# A minibinder against a Bacillota HIT domain-containing protein

The target, a HIT domain-containing protein from Bacillota (possibly one domain of it): MGFKDFMNNQWPDQCMGCSVGKGDMLPPGGIIYGTENFVLHQDPDVPLSGFLIVAAKNHIRSIAELTLEESTELFQLVYKARVAMKEVCGINEVTIIQEERSGHFHLWLLPRYQWMNDKFGNSLNNIREIMNYSKENLKTENDIDAVLLAVEKLREAFN

The starting 63-residue minibinder: GFFDFLDDDDFDLRAFASELFGMDEDDVSDDILFLLGTFLYMLRNRFGFSPEEAKEYVRRVFR

A model of the two together, with the target as the first chain:
């Protein structure tokens, strides 16, 4: 059994990265931008405005598997996303996170808002607490609308 | 730190990023430095670029 995203859409019982890369599922707000080998979109599980994923379309595990062309493509996309987060969403601080546990290469681009520091302190140790708090507490229609508005602003910045 | 092993003790990553992206040095965020340093490291150590070749490549693809 897969999972439900924060808009109550049911995801299949398969790798999330593959579902998006193959076009089997759309994350909340849809795809922000796609390159030949990568896709940029909202994290579907955590309804935090401006919380983005850059993921490989193909099921590769690690940055160590990238060619020169793919590495160039990735770093250009991440830089462009980071600039757009500041310019159209007002996001001034981002934590970039990579873990290989899922088996499908992706980067989290986690915005660092002042309320996070106020509630949990300014530490990398609190990232899981921030995500759990967001999943449990940012559920209102206004919260979801803010997420989708950020996705639209970011998409416009790429086009 | 991590960025110092580009085999050039005089290399100033923050100054390089400032010039590359057209921003004041004080405005270059830590995540941008991390991204750029990581990419330069990969060019040097995985893809066989010399330090000068790595810097030139980055200037070309981010122009």

The site ran along a target helix presenting L68, S71, T72, F75, Q76, V78, Y79 and R82. Target residues I63 to T67 lay at one end, and the strand residues V94 and I96 at the other. The binder met this surface mainly through helix 2, supported by helix 3, F21 in helix 1 and F49 in a loop. All structures and outcomes here were computed, and none was checked by experiment.

## F21N, L35M, F39A and V61E

These four swaps were predicted to leave binding far looser than at the start, with no reliable pose. In the starting binder, F21 had rested on target Y79, L35 on F75, V78 and I96, F39 on S71, T72 and F75, and V61 on T72. Removing two aromatic rings plausibly cost too much nonpolar surface, though no single swap could be blamed. The start remained the current lead.

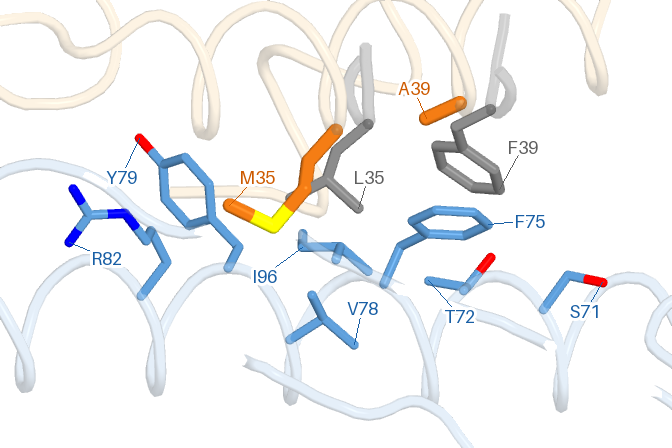
Binder swaps L35M and F39A, with old side chains gray and new ones orange, beside target T72, F75, V78 and I96 in blue. Here and below, any dashes link polar atoms that lie close in one sampled model; the text counts only contacts that most of the models share.

## L35Y and R46H

Following L35Y and R46H, the binder was predicted to bind more weakly, and both were dropped. Binder Y35 hydrogen-bonded to the backbone of target F75 but lost I96. Binder R46 had bonded to the backbone of target I63, A64 and L66, whereas the shorter histidine reached only A64. Binder T38 also left target F75, perhaps because the bulky tyrosine shifted helix 2.

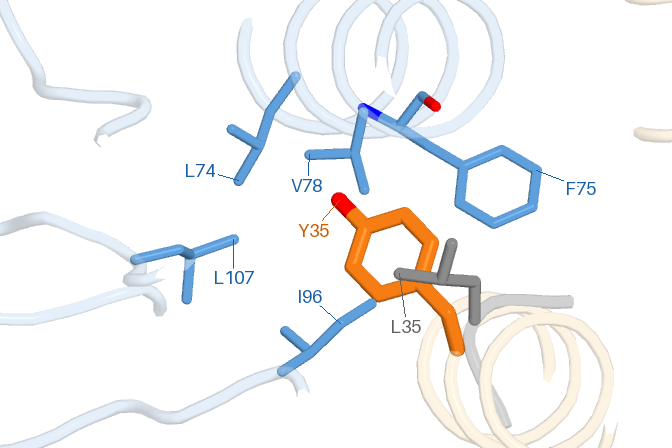
Binder swap L35Y among target L74, F75, V78, I96 and L107.

## D31N and F39L

The D31N, F39L variant probably bound less strongly, by prediction, and was set aside. Binder N31 traded the salt bridge with target R82 for hydrogen bonds to R82 and the V94 backbone. Binder L39 kept target F75 but lost S71 and T72, suggesting that leucine could not span what the ring had covered.

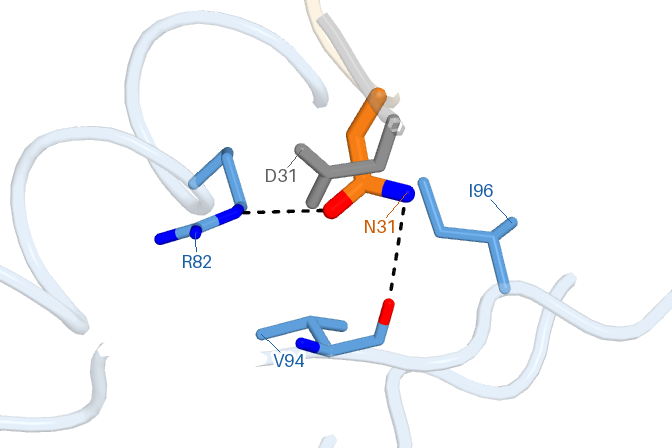
Binder swap D31N beside target R82, V94 and I96.

## L35V and Y57F

With L35V and Y57F, the modelled binder appeared to bind less tightly, so the current lead stood. Its shorter V35 no longer reached target I96. Its F57, lacking the hydroxyl, lost both the hydrogen bond and the packing with target T72, keeping only L68. New contact between binder V61 and target Q76 evidently did not compensate.

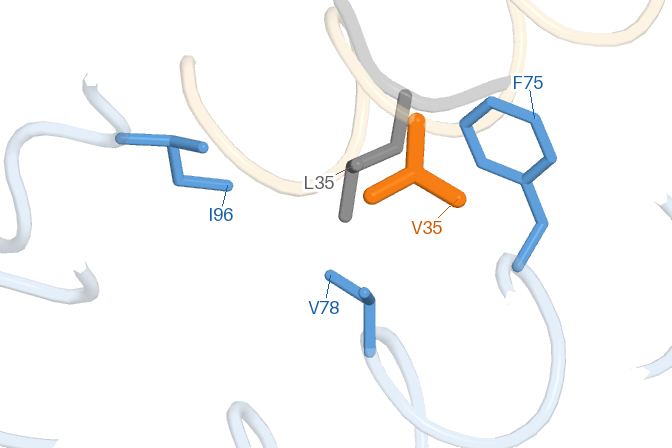
Binder swap L35V facing target F75, V78 and I96.

## F21Y, S29Y, L35F and F47M

This set was flagged as far looser in predicted binding and was discarded. No dependable pose emerged to explain why. A ring at binder position 35 may have crowded target F75, V78 and I96, while F47M removed the ring that had lain against target T67, L68 and S71.

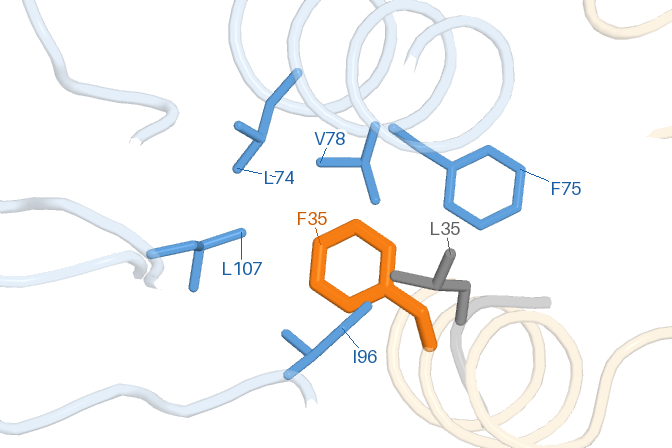
Binder swap L35F among target L74, F75, V78, I96 and L107.

## L35E, M42F, F49W and Y57M

Following these swaps, computed binding was far weaker, with no settled pose, and the current lead stayed. L35E put a carboxylate where the binder had faced nonpolar target F75, V78 and I96, a likely desolvation cost. Y57M also removed the hydroxyl that had bonded to target T72.

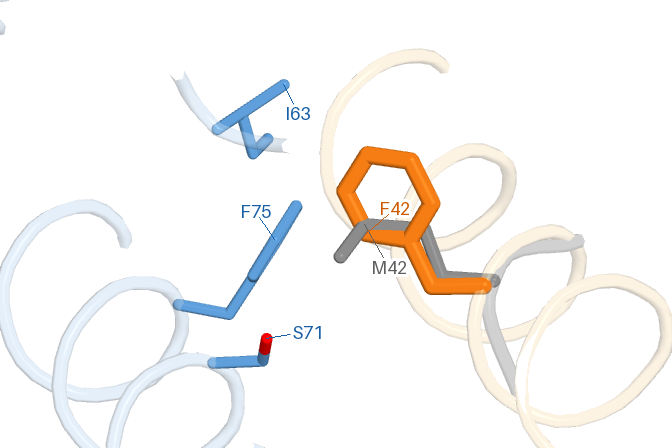
Binder swap M42F, laid onto the earlier design's pose, near target I63, S71 and F75.

## S29P and I32L

The S29P, I32L variant was predicted to bind more strongly and became the current lead. Binder S29 had only grazed target R82, and I32 had scarcely met Y79 and R82. Now P29 sat against target R82, and L32 against both. A tyrosine ring and an arginine's aliphatic stem offer nonpolar surface, which these side chains seemed better shaped to cover.

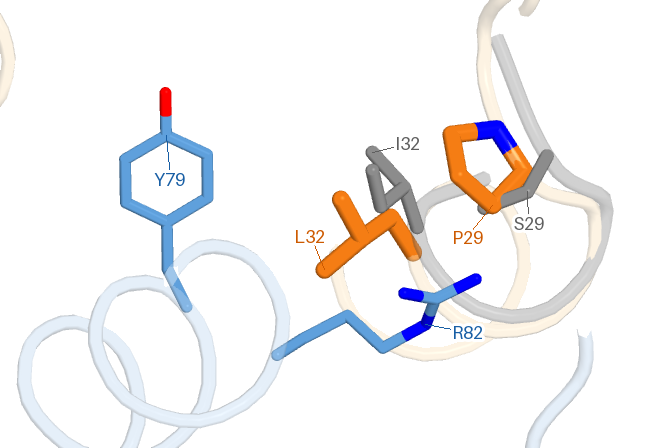
Binder swaps I32L and S29P beside target Y79 and R82.

## F3Y, L35I, N45R and V61A

With these swaps, the modelled binder appeared to bind more tightly, and all four were carried forward. In the preceding lead, binder L35 had touched only target F75 and V78; the β-branched I35 added I96. Binder A61 gave up target T72 but kept its backbone hydrogen bond to Q76. Binder positions 3 and 45 made no lasting contact, so the added packing was a plausible, unproven contributor.

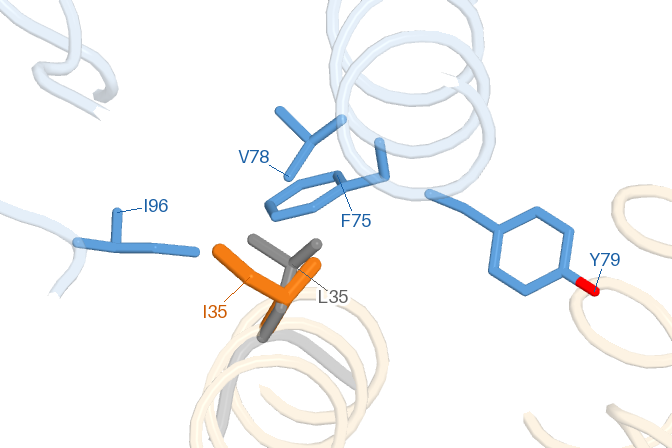
Binder swap L35I facing target F75, V78, Y79 and I96.

## L32M, M42R, R46M and F62L

This combination was probably indistinguishable from the current lead in predicted binding and was not kept. R46M abolished the binder's hydrogen bonds from that position to the target backbone, but binder R42 bonded to the backbone of I63 and L66, and to S71. An arginine one helical turn away may thus have taken over the job. Binder M32 kept leucine's partners, while L62 lost target Q76.

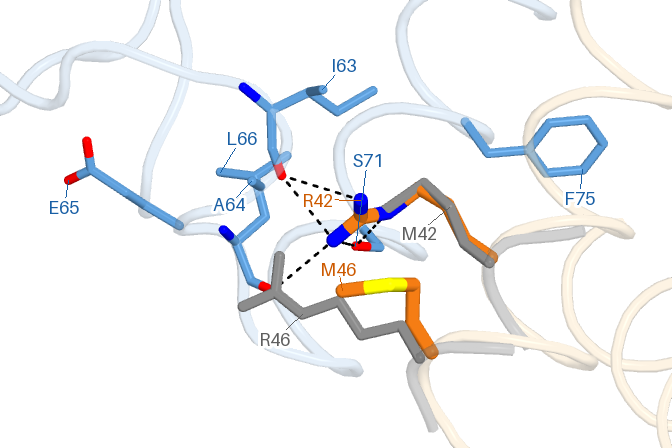
Binder swaps M42R and R46M near target I63, A64, L66 and S71.

## I35L, T38S, M42L and R60E

Following these swaps, the binder was expected to bind more weakly, and none was adopted. Its L35 lost target I96, S38 only brushed F75, and L42 held neither I63 nor F75. Binder position 60 had no steady contact either way. Thinner packing along helix 2 was the likeliest explanation.

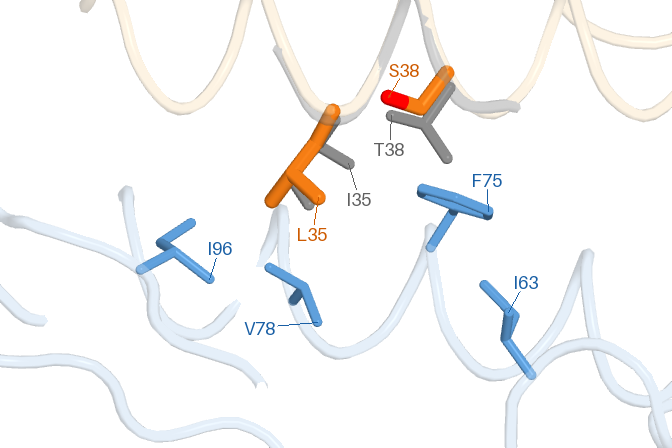
Binder swaps I35L and T38S beside target I63, F75, V78 and I96.

## L20V, D31S, I35L and V58A

This variant probably bound more strongly, as computed, and became the current lead. Binder S31 replaced the salt bridge to target R82 with a hydrogen bond and stayed against I96, while L35 exchanged target I96 for Y79. Binder positions 20 and 58 stayed off the interface. Serine may have been cheaper to bury beside I96 than aspartate, but the contacts did not clearly explain the gain.

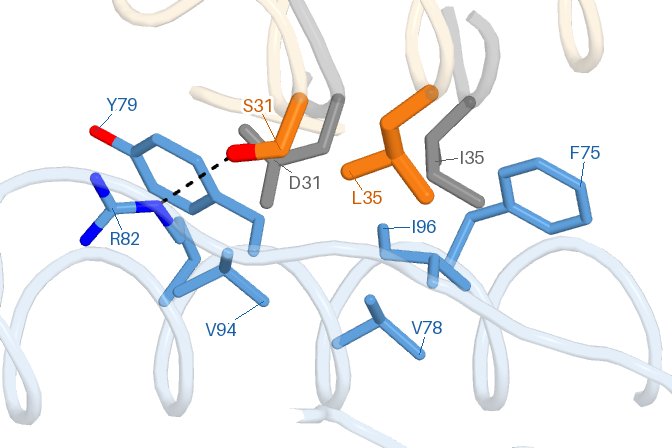
Binder swaps I35L and D31S near target F75, Y79, R82 and I96.

## M23A, P29A, S31D and A61V

With these swaps, modelled binding appeared less tight, and the current lead held. Binder D31 regained the salt bridge to target R82, and V61 packed against T72 and Q76. However, binder A29 hardly reached target R82, A23 lost a glancing contact with V83, and F62 left Q76. Restoring the charge pair evidently did not carry the set.

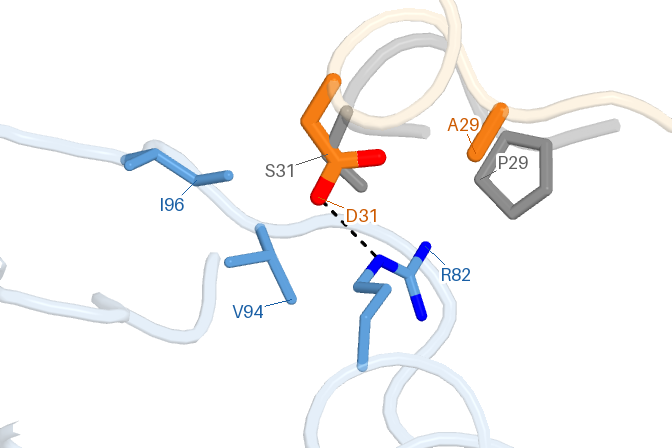
Binder swaps S31D and P29A beside target R82, V94 and I96.

## F2R, D10G, D30E and M42L

These swaps were flagged as tighter in predicted binding, and all entered the current lead. Binder L42 lay against target I63 and F75 just as methionine had, and the other three positions made no persistent contact, so the interface offered no clear reason. Leucine had lost those partners in the variant containing T38S, suggesting that its fit depended on its neighbours.

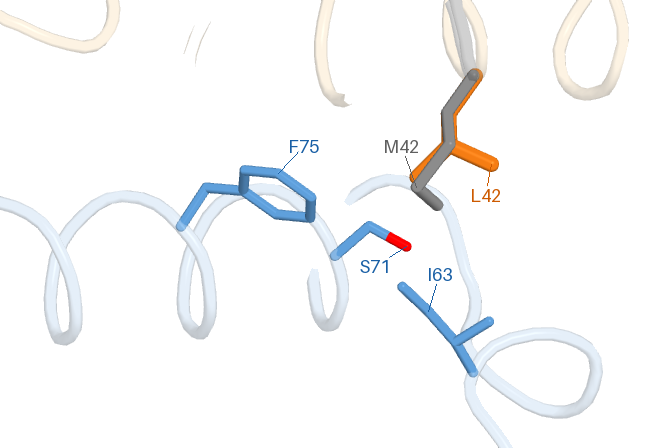
Binder swap M42L near target I63, S71 and F75.

## S31F, F39P, Y57R and F62E

Following these swaps, predicted binding was far weaker, with no trustworthy pose, and the set was rejected. The binder lost rings that had covered target L68, T72, F75, Q76 and Y79, along with the serine bonded to R82. Proline in the middle of helix 2 may also have distorted it.

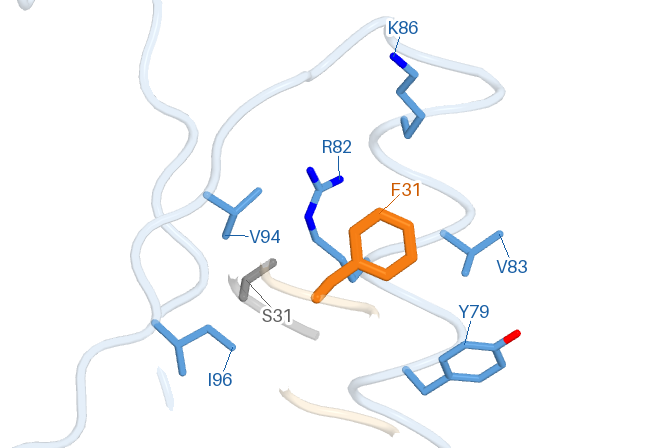
Binder swap S31F, laid onto the earlier design's pose, among target Y79, R82, V94 and I96.

## L32Y, F47Y, Y57W and A61M

This variant was predicted to bind far less strongly and was dropped. Yet binder Y47 added hydrogen bonds to target S71 and the L66 and T67 backbone, M61 added packing on T72 and Q76, and Y32 and W57 kept their predecessors' partners. Binder P29 did lose target R82, and R46 its bond to L66. Four larger side chains may have strained the fit, but the contacts hardly accounted for so large a fall.

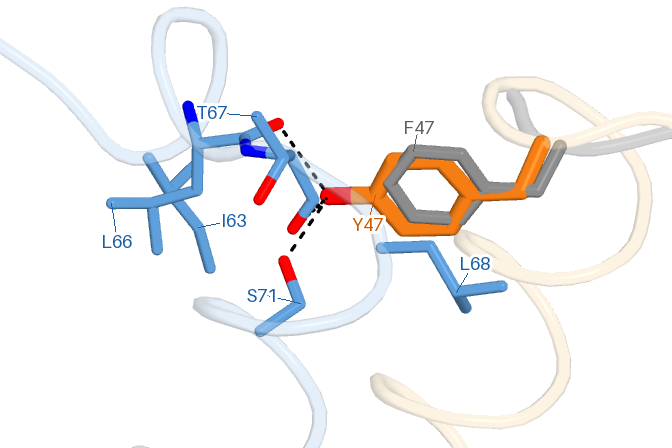
Binder swap F47Y beside target L66, T67, L68 and S71.

## Y3F, S31D, F47H and A61V

With these swaps, the modelled binder appeared to bind less tightly, leaving the current lead unchanged. Its H47 hydrogen-bonded to target S71 instead of packing against it, and neighbouring R46 again lost the target L66 backbone. Binder D31 restored the salt bridge to target R82, and V61 added packing. As in the previous variant, a more polar ring at position 47 may have disturbed R46.

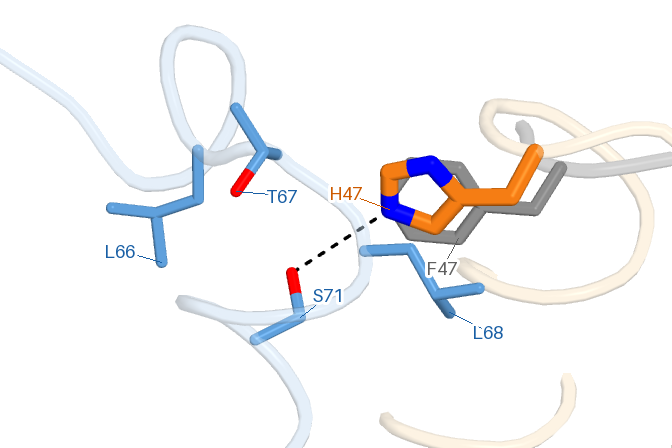
Binder swap F47H beside target L66, T67, L68 and S71.

## F21S, S31D, L42Q and F47L

This set was computed to be far looser, gave no reliable pose and was discarded. Polar side chains replaced the binder's cover for target Y79 at position 21 and for I63 and F75 at position 42. Together with the loss of the binder's F47 ring, that probably undermined both ends of the interface.

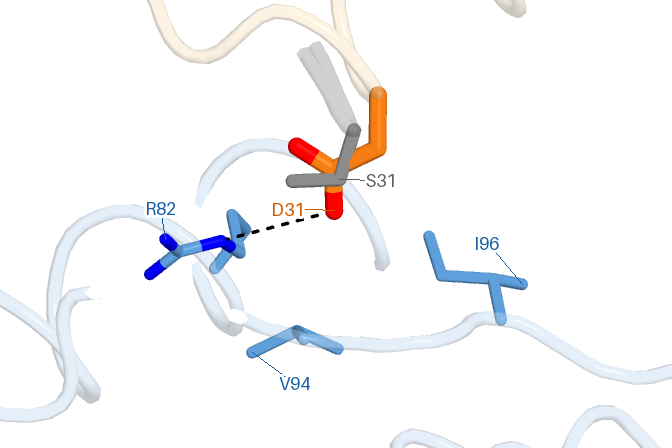
Binder swap S31D near target R82, V94 and I96.

## F21V, T38E, F47L and A61T

Following these swaps, the binder was predicted to bind far more weakly, could not be placed with confidence, and was not kept. Its rings against target Y79 and L68 at positions 21 and 47 were again gone, and T38E introduced charge where threonine had met target F75. Any of these could have contributed.

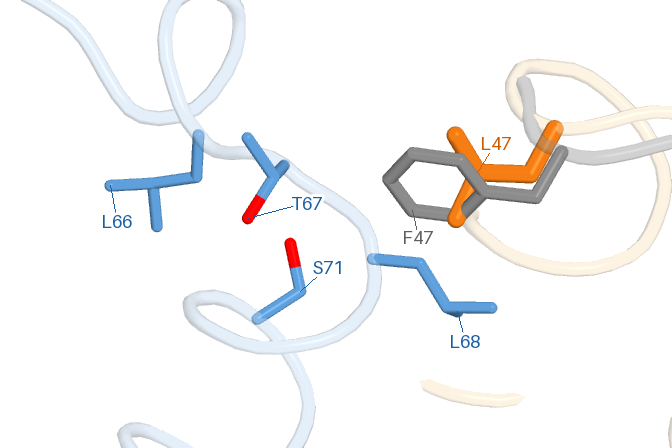
Binder swap F47L beside target L66, T67, L68 and S71.

## The final design

The best design overall came from the F2R, D10G, D30E and M42L variant: GRYDFLDDDGFDLRAFASEVFGMDEDDVPESLLFLLGTFLYLLRRRFGFSPEEAKEYARRAFR

It also carried F3Y, L20V, S29P, D31S, I32L, N45R, V58A and V61A, with position 35 back at leucine. It was predicted to bind far more strongly than the start, through a confidently modelled interface.

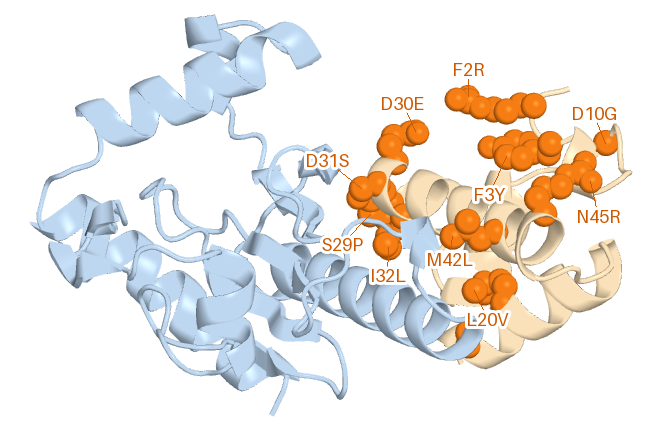
The final complex, with the target pale blue, the binder pale orange and side chains that differ from the start as orange spheres.

## What this target wanted from a binder

The predictions favored close, largely nonpolar packing around target F75, from leucine or isoleucine at binder position 35, T38, F39, leucine or methionine at 42, and F62. Around target Y79 and R82, they favored binder F21, P29 and L32, with a small neutral hydrogen-bonding serine at 31; the salt bridge was dispensable. At the other end, they favored binder F47, F49 and Y57 over target L68, the Y57 hydroxyl at T72, and an arginine reaching the backbone of target I63 to L66. Alanine sufficed at binder position 61, which bonded through its backbone.

Because the swaps came in groups, these preferences remained inferences. The predictions disfavored variants that removed interface rings, put acidic residues against target F75, placed a ring at binder position 35 or a polar ring at 47, or set proline in the middle of helix 2. Extra hydrogen bonds alone were no guarantee of tighter predicted binding.